# Designing a minibinder for a STAS domain-containing protein

The target is a STAS domain-containing protein from Halomonadaceae.

Target sequence: MTTLLSMPQVSLIAQPCALAVQGDLNVNAAAELAAAGVKWLESSRLADVVLDFSGVTKASSAAISVLFEWLRACHSLGIVVTSIALSTPLERLTSLAELDALIGSPNAEA

Starting binder sequence: SRSERMLRSLRQKLALHEQAVRKGVPGAYNALRRFSRDARRRYADKLEDPDWRAVFEEIDRVIERARRQQ

Computed backbone of the complex, before any changes:
Amino acid sequence: MTTLLSMPQVSLIAQPCALAVQGDLNVNAAAELAAAGVKWLESSRLADVVLDFSGVTKASSAAISVLFEWLRACHSLGIVVTSIALSTPLERLTSLAELDALIGSPNAEA
Amino acid sequence: SRSERMLRSLRQKLALHEQAVRKGVPGAYNALRRFSRDARRRYADKLEDPDWRAVFEEIDRVIERARRQQ
Repeated sequence: MTTLLSMPQVSLIAQPCALAVQGDLNVNAAAELAAAGVKWLESSRLADVVLDFSGVTKASSAAISVLFEWLRACHSLGIVVTSIALSTPLERLTSLAELDALIGSPNAEA
Repeated sequence: SRSERMLRSLRQKLALHEQAVRKGVPGAYNALRRFSRDARRRYADKLEDPDWRAVFEEIDRVIERARRQQ
């Protein structure tokens, strides 16, 4: 596994077929994390990937924004998102916002 | 009030859906339309309230903008 970005409160980690976030993904970190993940996806040449947000400690719209950016990037690059793992706070936020179908079927035709 | 909290919650959910559409997330347009349909059914007894009507008119505007991006 490789640390792609390490900030005071949040880290971005690459695994063989996974992109993982650990810590507090707040608005201050969101842009850098999103960009670093996109750059890794672009260079990875992966056929598929897991987007792993299970280590995200707080529910925030910033975390959802990063997830959406990577979903778009994977779609554009032809990378199949095999699953999205959410922390309990994020799972609750996405369920309450009625985004759970989008999250549960990340490769669904638009 | 409870009504104000419910309306604020509905607008916050709309903002997340609008972001998904704006970023080009696959399936986002259909998710937004489902959100609107389910909200109208859930709050059917409030559709005559001016404050609620205004929020649903905003949802409709977001849907129309998203449709043009398809």

All structures and binding outcomes here come from computer prediction, not from measurement.

## L16A

Q: The starting binder is the first template, the running best against which mutants are compared. What does L16A do in its first helix?

A: Predicted affinity falls sharply. L16 packs against target S61, I64 and L99, and with alanine the binder has no reliably modelled position. The short side chain probably leaves this largely hydrophobic patch unfilled.

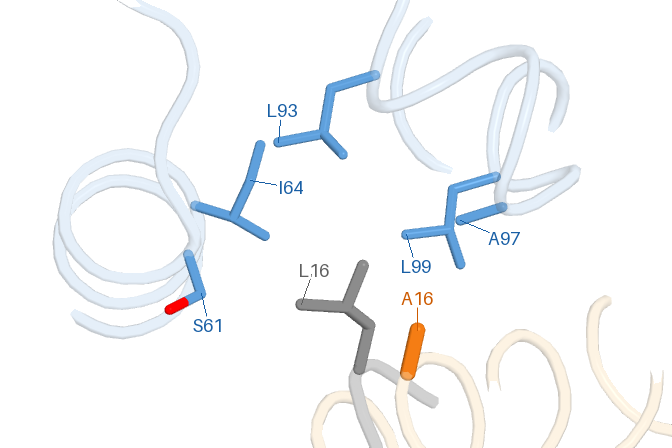
L16A near target S61, I64 and L99, with the old side chain gray, the new one orange and target residues blue. Dashes in these pictures mark polar contacts in a single prediction; the description keeps to bonds found in a majority of the models.

## Q12F

Q: What follows from Q12F, one helical turn earlier?

A: Predicted binding is much stronger. Q12 has no lasting contact, whereas F12 rests against target L93, plausibly burying more hydrophobic surface. Binder K13 also gains a salt bridge to target E98, and binder K23 trades some packing for hydrogen bonds to target S65. This mutant becomes the template.

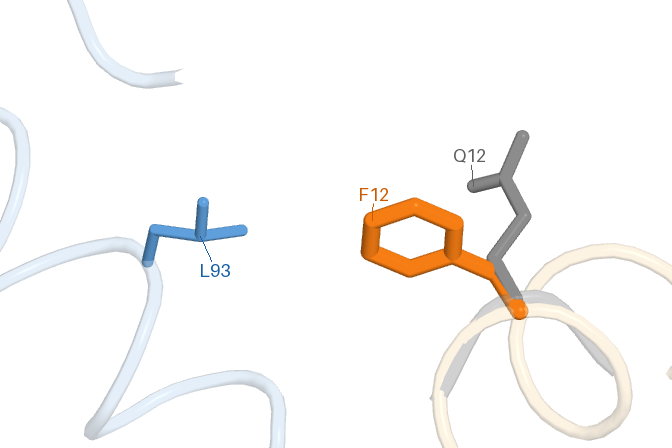
Q12F beside target L93.

## L16K and V25A

Q: How does L16K fare alongside V25A, in the loop between the binder's helices?

A: Predicted affinity is far lower. The template's L16 touches target L99 and its V25 touches target F68, L71 and L102, but the mutant cannot be placed with confidence. Burying a charge or shrinking the valine could each be responsible.

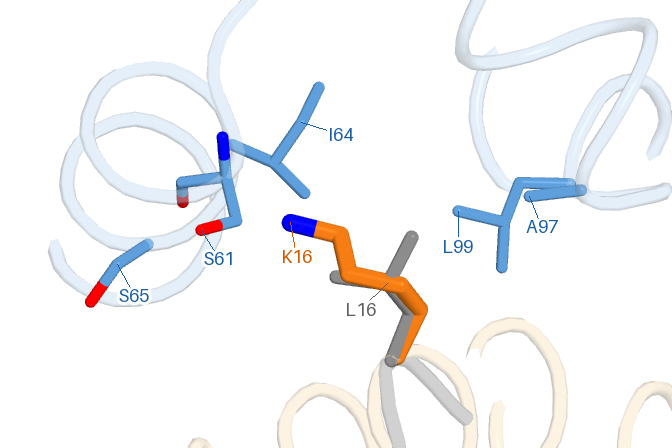
L16K overlaid on the earlier pose, near target I64, A97 and L99.

## A20L and F35Q

Q: What if A20L in the first helix accompanies F35Q in the second?

A: The pair is computed to be highly unfavorable. A20 lies against target F68 and F35 against target E98, and no dependable binding arrangement remains after the replacements. Leucine may crowd F68, though glutamine could share the blame.

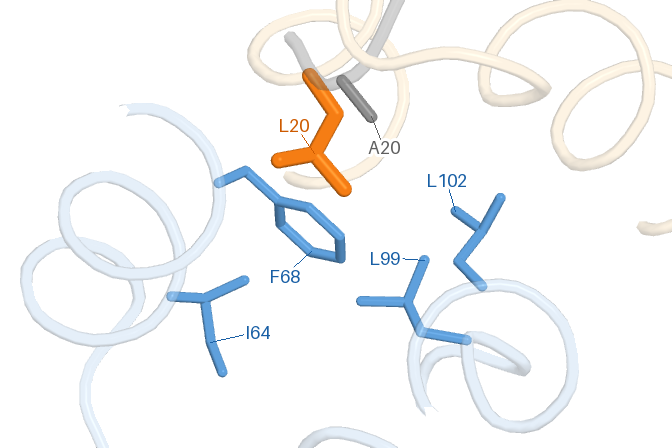
A20L among target I64, F68, L99 and L102.

## A20T

Q: What does A20T do alone?

A: The predicted effect is strongly negative. Alanine's contact with target F68 gives way to an uncertain placement of the whole binder. Threonine adds branching and a hydroxyl, so this hydrophobic spot appears to want a very small, nonpolar residue.

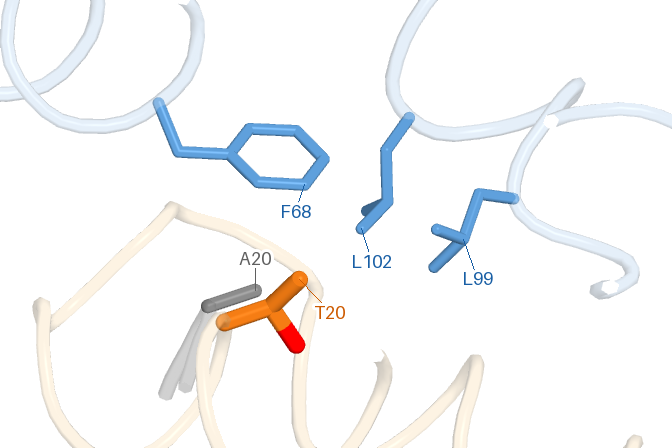
A20T near target F68, L99 and L102.

## K23L and D38N

Q: What comes of K23L, late in the first helix, with D38N in the second?

A: Predicted affinity rises. K23 hydrogen-bonds to target S65 and forms a salt bridge with E69, while L23 packs against F68 and E69. N38 gains a hydrogen bond to target E98 that D38 lacks, although binder K13 loses its salt bridge there. Nonpolar packing and less negative charge near E98 could both help. Both replacements enter the template.

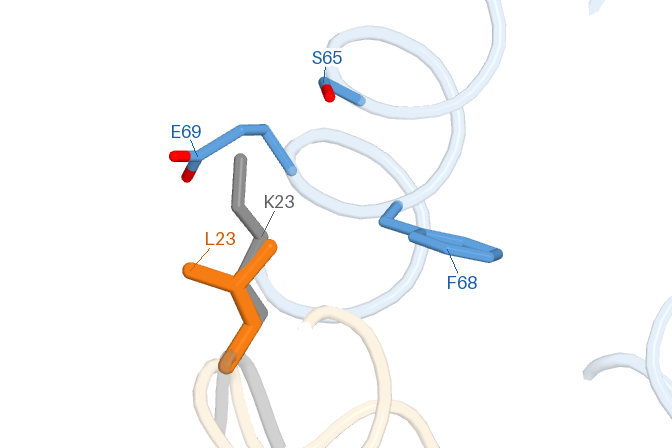
K23L beside target S65, F68 and E69.

## L16A and R34H

Q: How does this template respond to L16A with second-helix R34H?

A: Predicted binding is weaker. A16 only grazes the target, giving up leucine's packing on S61, I64 and L99. H34 loses arginine's faint contact with target E98 and A101, and binder N38's hydrogen bond disappears. The earlier single replacement makes L16A the likelier cause.

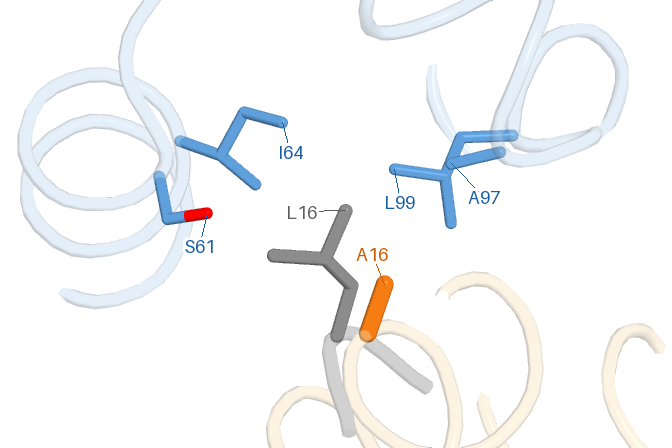
L16A near target S61, I64, A97 and L99.

## K13L

Q: What is the effect of K13L in the first helix?

A: Predicted affinity drops steeply. Leucine keeps lysine's packing against target L96 and A97 but cannot hydrogen-bond to the L96 backbone. Lysine's charged tip therefore seems to matter.

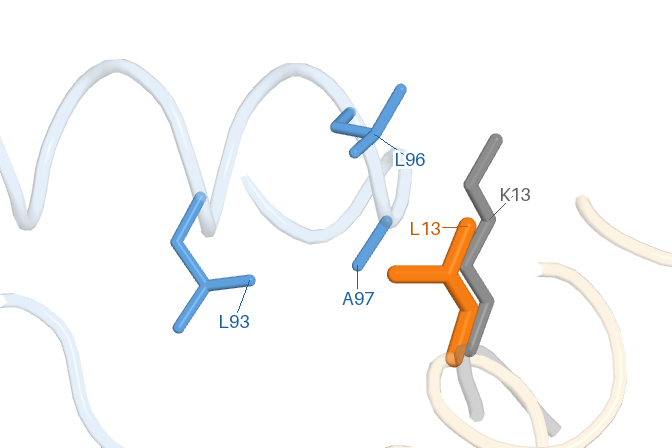
K13L beside target L93, L96 and A97.

## Q19I and S36F

Q: What happens with Q19I in the first helix and S36F in the second?

A: The predicted effect is negative. I19 still packs against target S65 and F68 but lacks glutamine's hydrogen bond to S65. Position 36 stays out of contact with either residue, which points, without proof, to the missing bond.

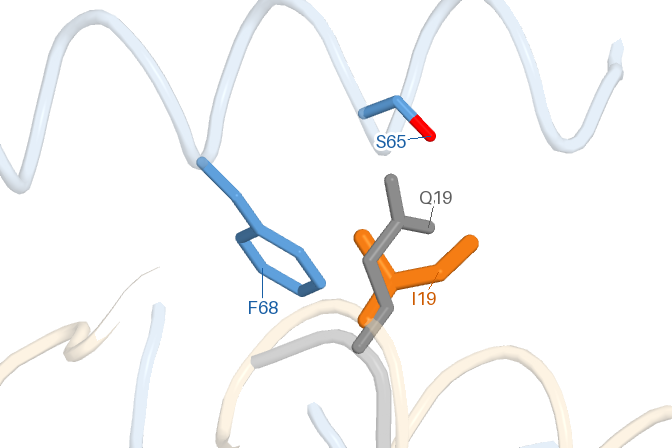
Q19I beside target S65 and F68.

## G24M and Q70E

Q: What about G24M in the loop and Q70E at the binder's C-terminus?

A: Predicted affinity is essentially unchanged. G24 brushes target R72, M24 makes no stable contact, and either residue at 70 just skims target A110. Both positions look peripheral, and the template stays as it is.

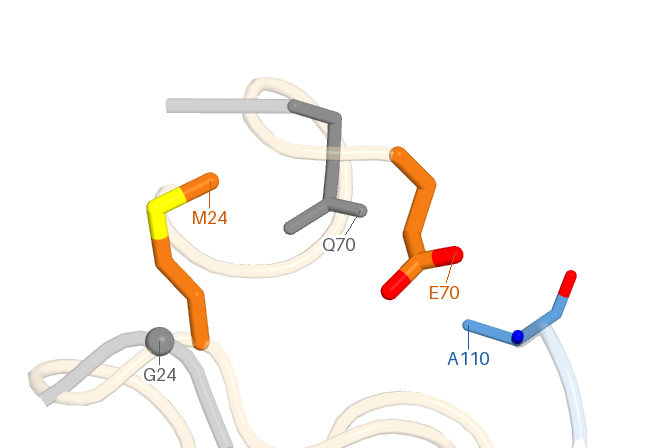
Q70E and G24M, with target A110.

## L16K and R42E

Q: How does L16K combine with R42E in the second helix?

A: Predicted binding is much weaker. The binder adopts a different pose, with K16 against target T82 instead of leucine's partners S61, I64 and L99. R42's salt bridge to target E98 is gone. Lysine in a hydrophobic patch and glutamate facing another acid could each disfavor the original arrangement.

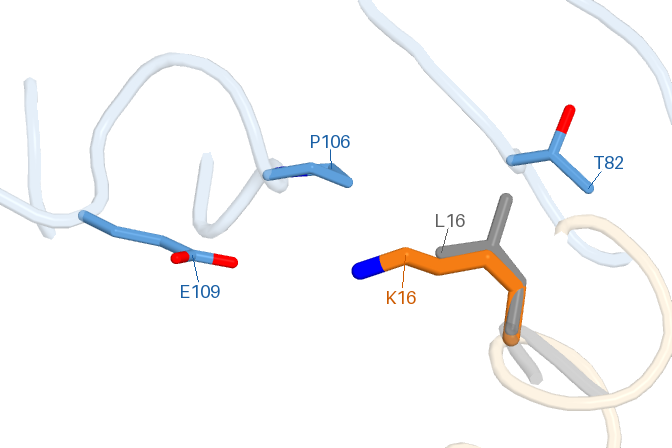
L16K with the old binder overlaid on the new pose, near target T82, P106 and E109.

## A20H and F35M

Q: What results from first-helix A20H with second-helix F35M?

A: Predicted affinity is far lower. In the template, A20 meets target F68 while F35 only brushes A97 and E98. The mutant finds no convincing placement. Crowding at 20 fits the leucine and threonine results, though F35M is not tested separately.

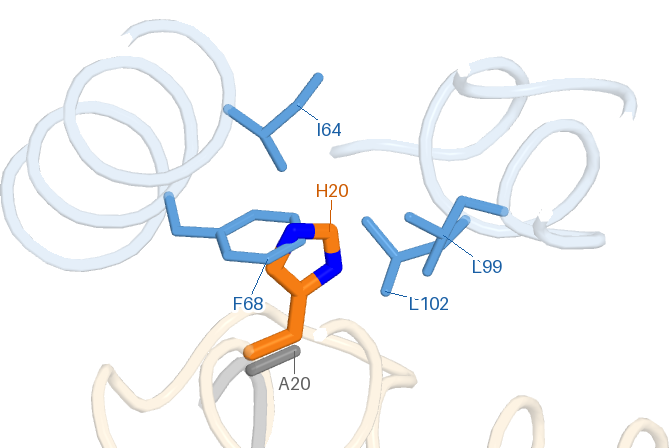
A20H overlaid on the earlier pose, among target I64, F68, L99 and L102.

## F12S and Q19L

Q: What do F12S and Q19L, both in the first helix, do together?

A: Predicted affinity falls. S12 loses phenylalanine's packing on target S61 and L93. L19, like isoleucine before it, keeps contact with target S65 and F68 without the hydrogen bond. Either loss could account for the decline.

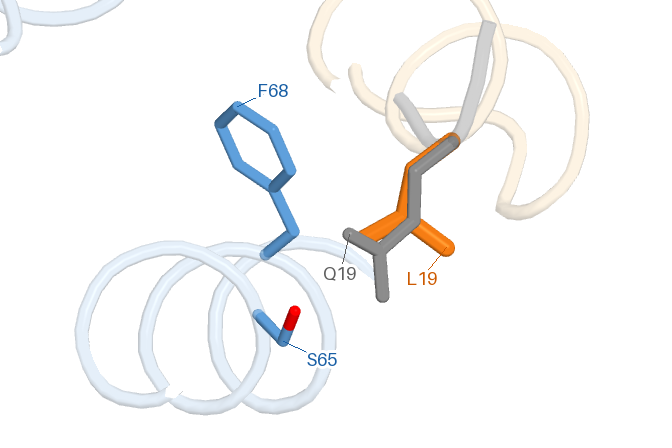
Q19L beside target S65 and F68.

## R34K

Q: How does R34K in the second helix compare with the template?

A: The predicted effect is neutral. Arginine lightly touches target E98 and A101, and lysine grazes only E98. Exchanging one loosely engaged positive side chain for another seems to matter little, and the replacement is not kept.

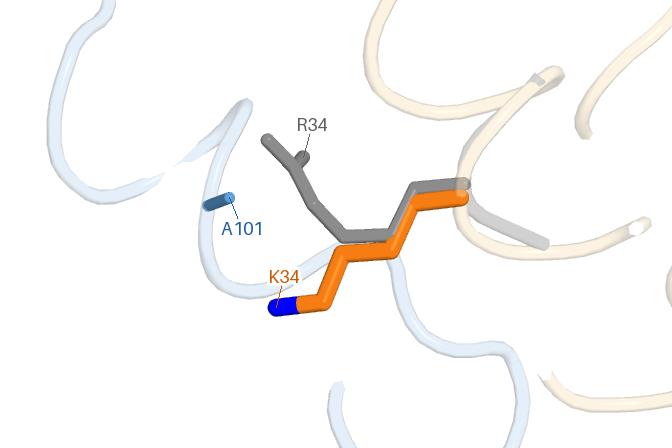
R34K near target A101.

## P26F and R42Q

Q: What happens when the loop takes P26F and the second helix R42Q?

A: The combination is computed to be unfavorable. F26 retains proline's contact with target H75 but exchanges A108 for E109. Neutral Q42 loses the salt bridge to target E98, and binder A31 leaves target L102. The lost charge pair or a less rigid loop may be responsible.

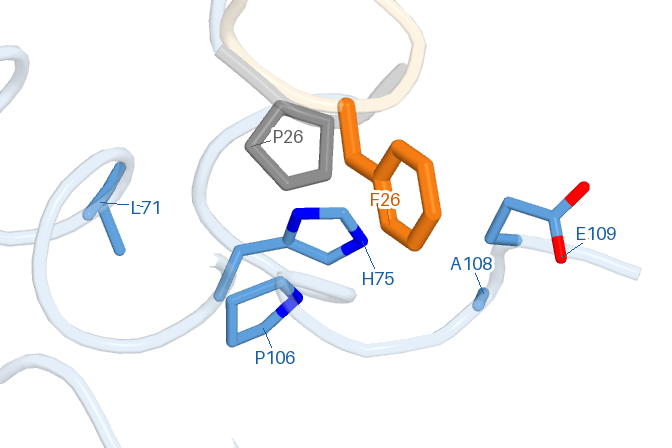
P26F near target L71, H75, A108 and E109.

## M6A

Q: What does M6A do near the start of the first helix?

A: Predicted binding stays about level. Neither residue has a persistent target contact, and both suit a helix, which probably explains the indifference. The template keeps M6.

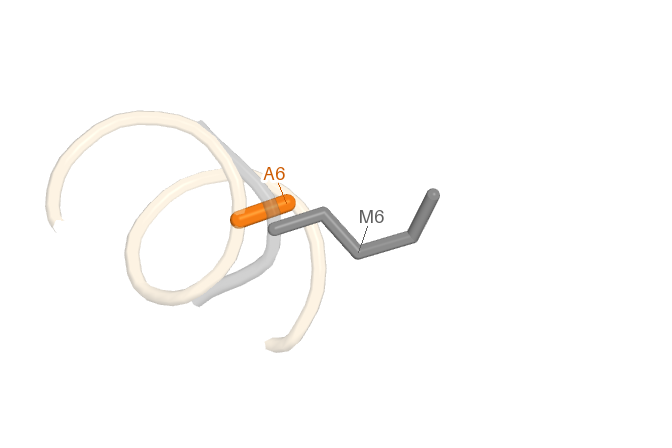
M6A, with no target residue close enough to draw.

## R34M and F35L

Q: How do the second-helix neighbors R34M and F35L fare?

A: Predicted affinity is higher. Glancing contacts become firmer packing, with M34 against target A101 and L35 against E98. Binder K13 regains its salt bridge to E98 and binder H17 hydrogen-bonds to that residue's backbone, though K13 and L16 shed some packing. The flexible nonpolar pair may fit more closely, but neither can be credited alone. This mutant becomes the template.

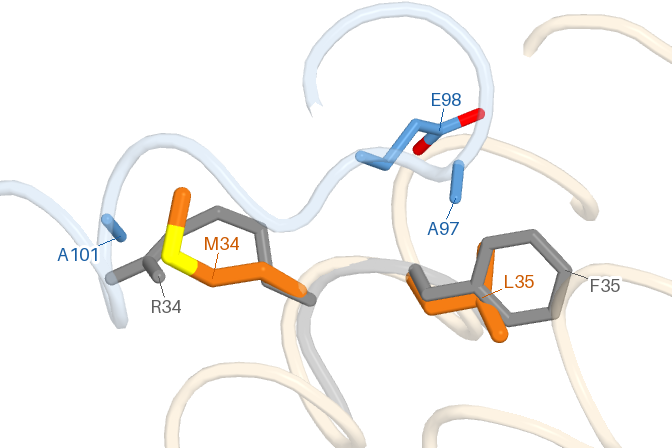
F35L and R34M beside target A97, E98 and A101.

## K13L

Q: What does K13L do in this template?

A: It is computed to be very unfavorable. K13 now packs against target A97 and E98 and forms a salt bridge with E98, whereas the leucine mutant has no trustworthy pose. In both templates tested, leucine removes a polar interaction, the likely reason for the loss.

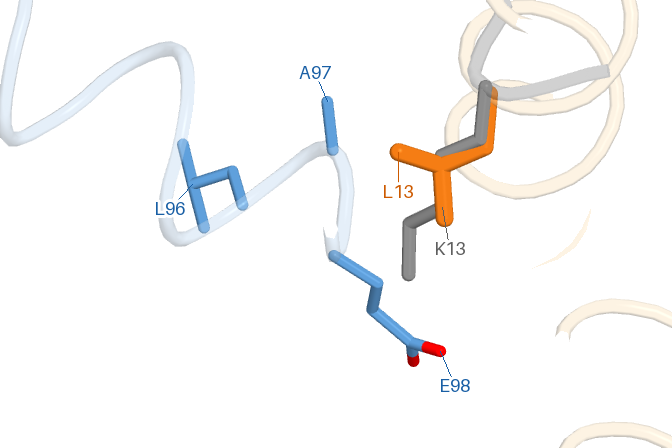
K13L beside target L96, A97 and E98.

## What this target wants from a binder

The best design carries Q12F, K23L, D38N, R34M and F35L. Its interface is confidently modelled, and its predicted binding is much stronger than the starting binder's.

Final sequence: SRSERMLRSLRFKLALHEQAVRLGVPGAYNALRMLSRNARRRYADKLEDPDWRAVFEEIDRVIERARRQQ

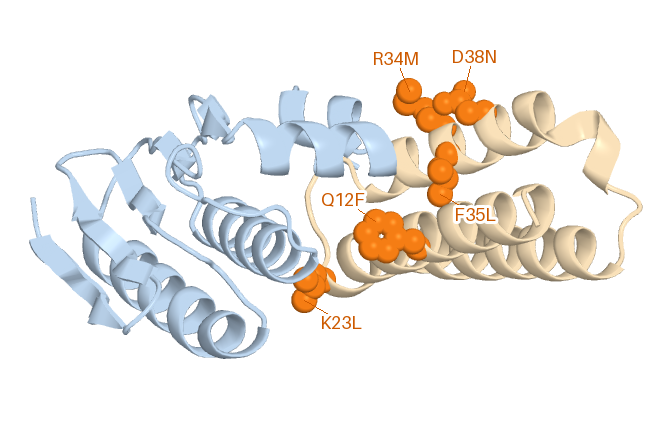
The final complex, with the target pale blue, the binder pale orange and side chains that differ from the start as orange spheres.

The predictions favor a hydrophobic face graded in size: aromatic F12 on target L93, L16 on target I64, and small A20 against target F68. Binder V25 and P26 extend this face toward target L71, L102 and H75, although neither is tested alone. Nonpolar L23, M34 and L35, along with neutral N38, are favored as members of paired replacements.

Polar groups are favored where they find partners. Binder K13, and probably R42, should stay positive beside target E98, while binder Q19 appears useful for hydrogen-bonding to target S65. Binder H17 reaches the backbone of target A97 and E98 but is never varied.

The predictions argue against enlarging binder position 20, shrinking or charging 16, and putting leucine at 13. More tentatively, they disfavor purely hydrophobic residues at 19 and loss of the positive charge at 42. The replacements tried at 6, 24 and 70 offer no predicted gain.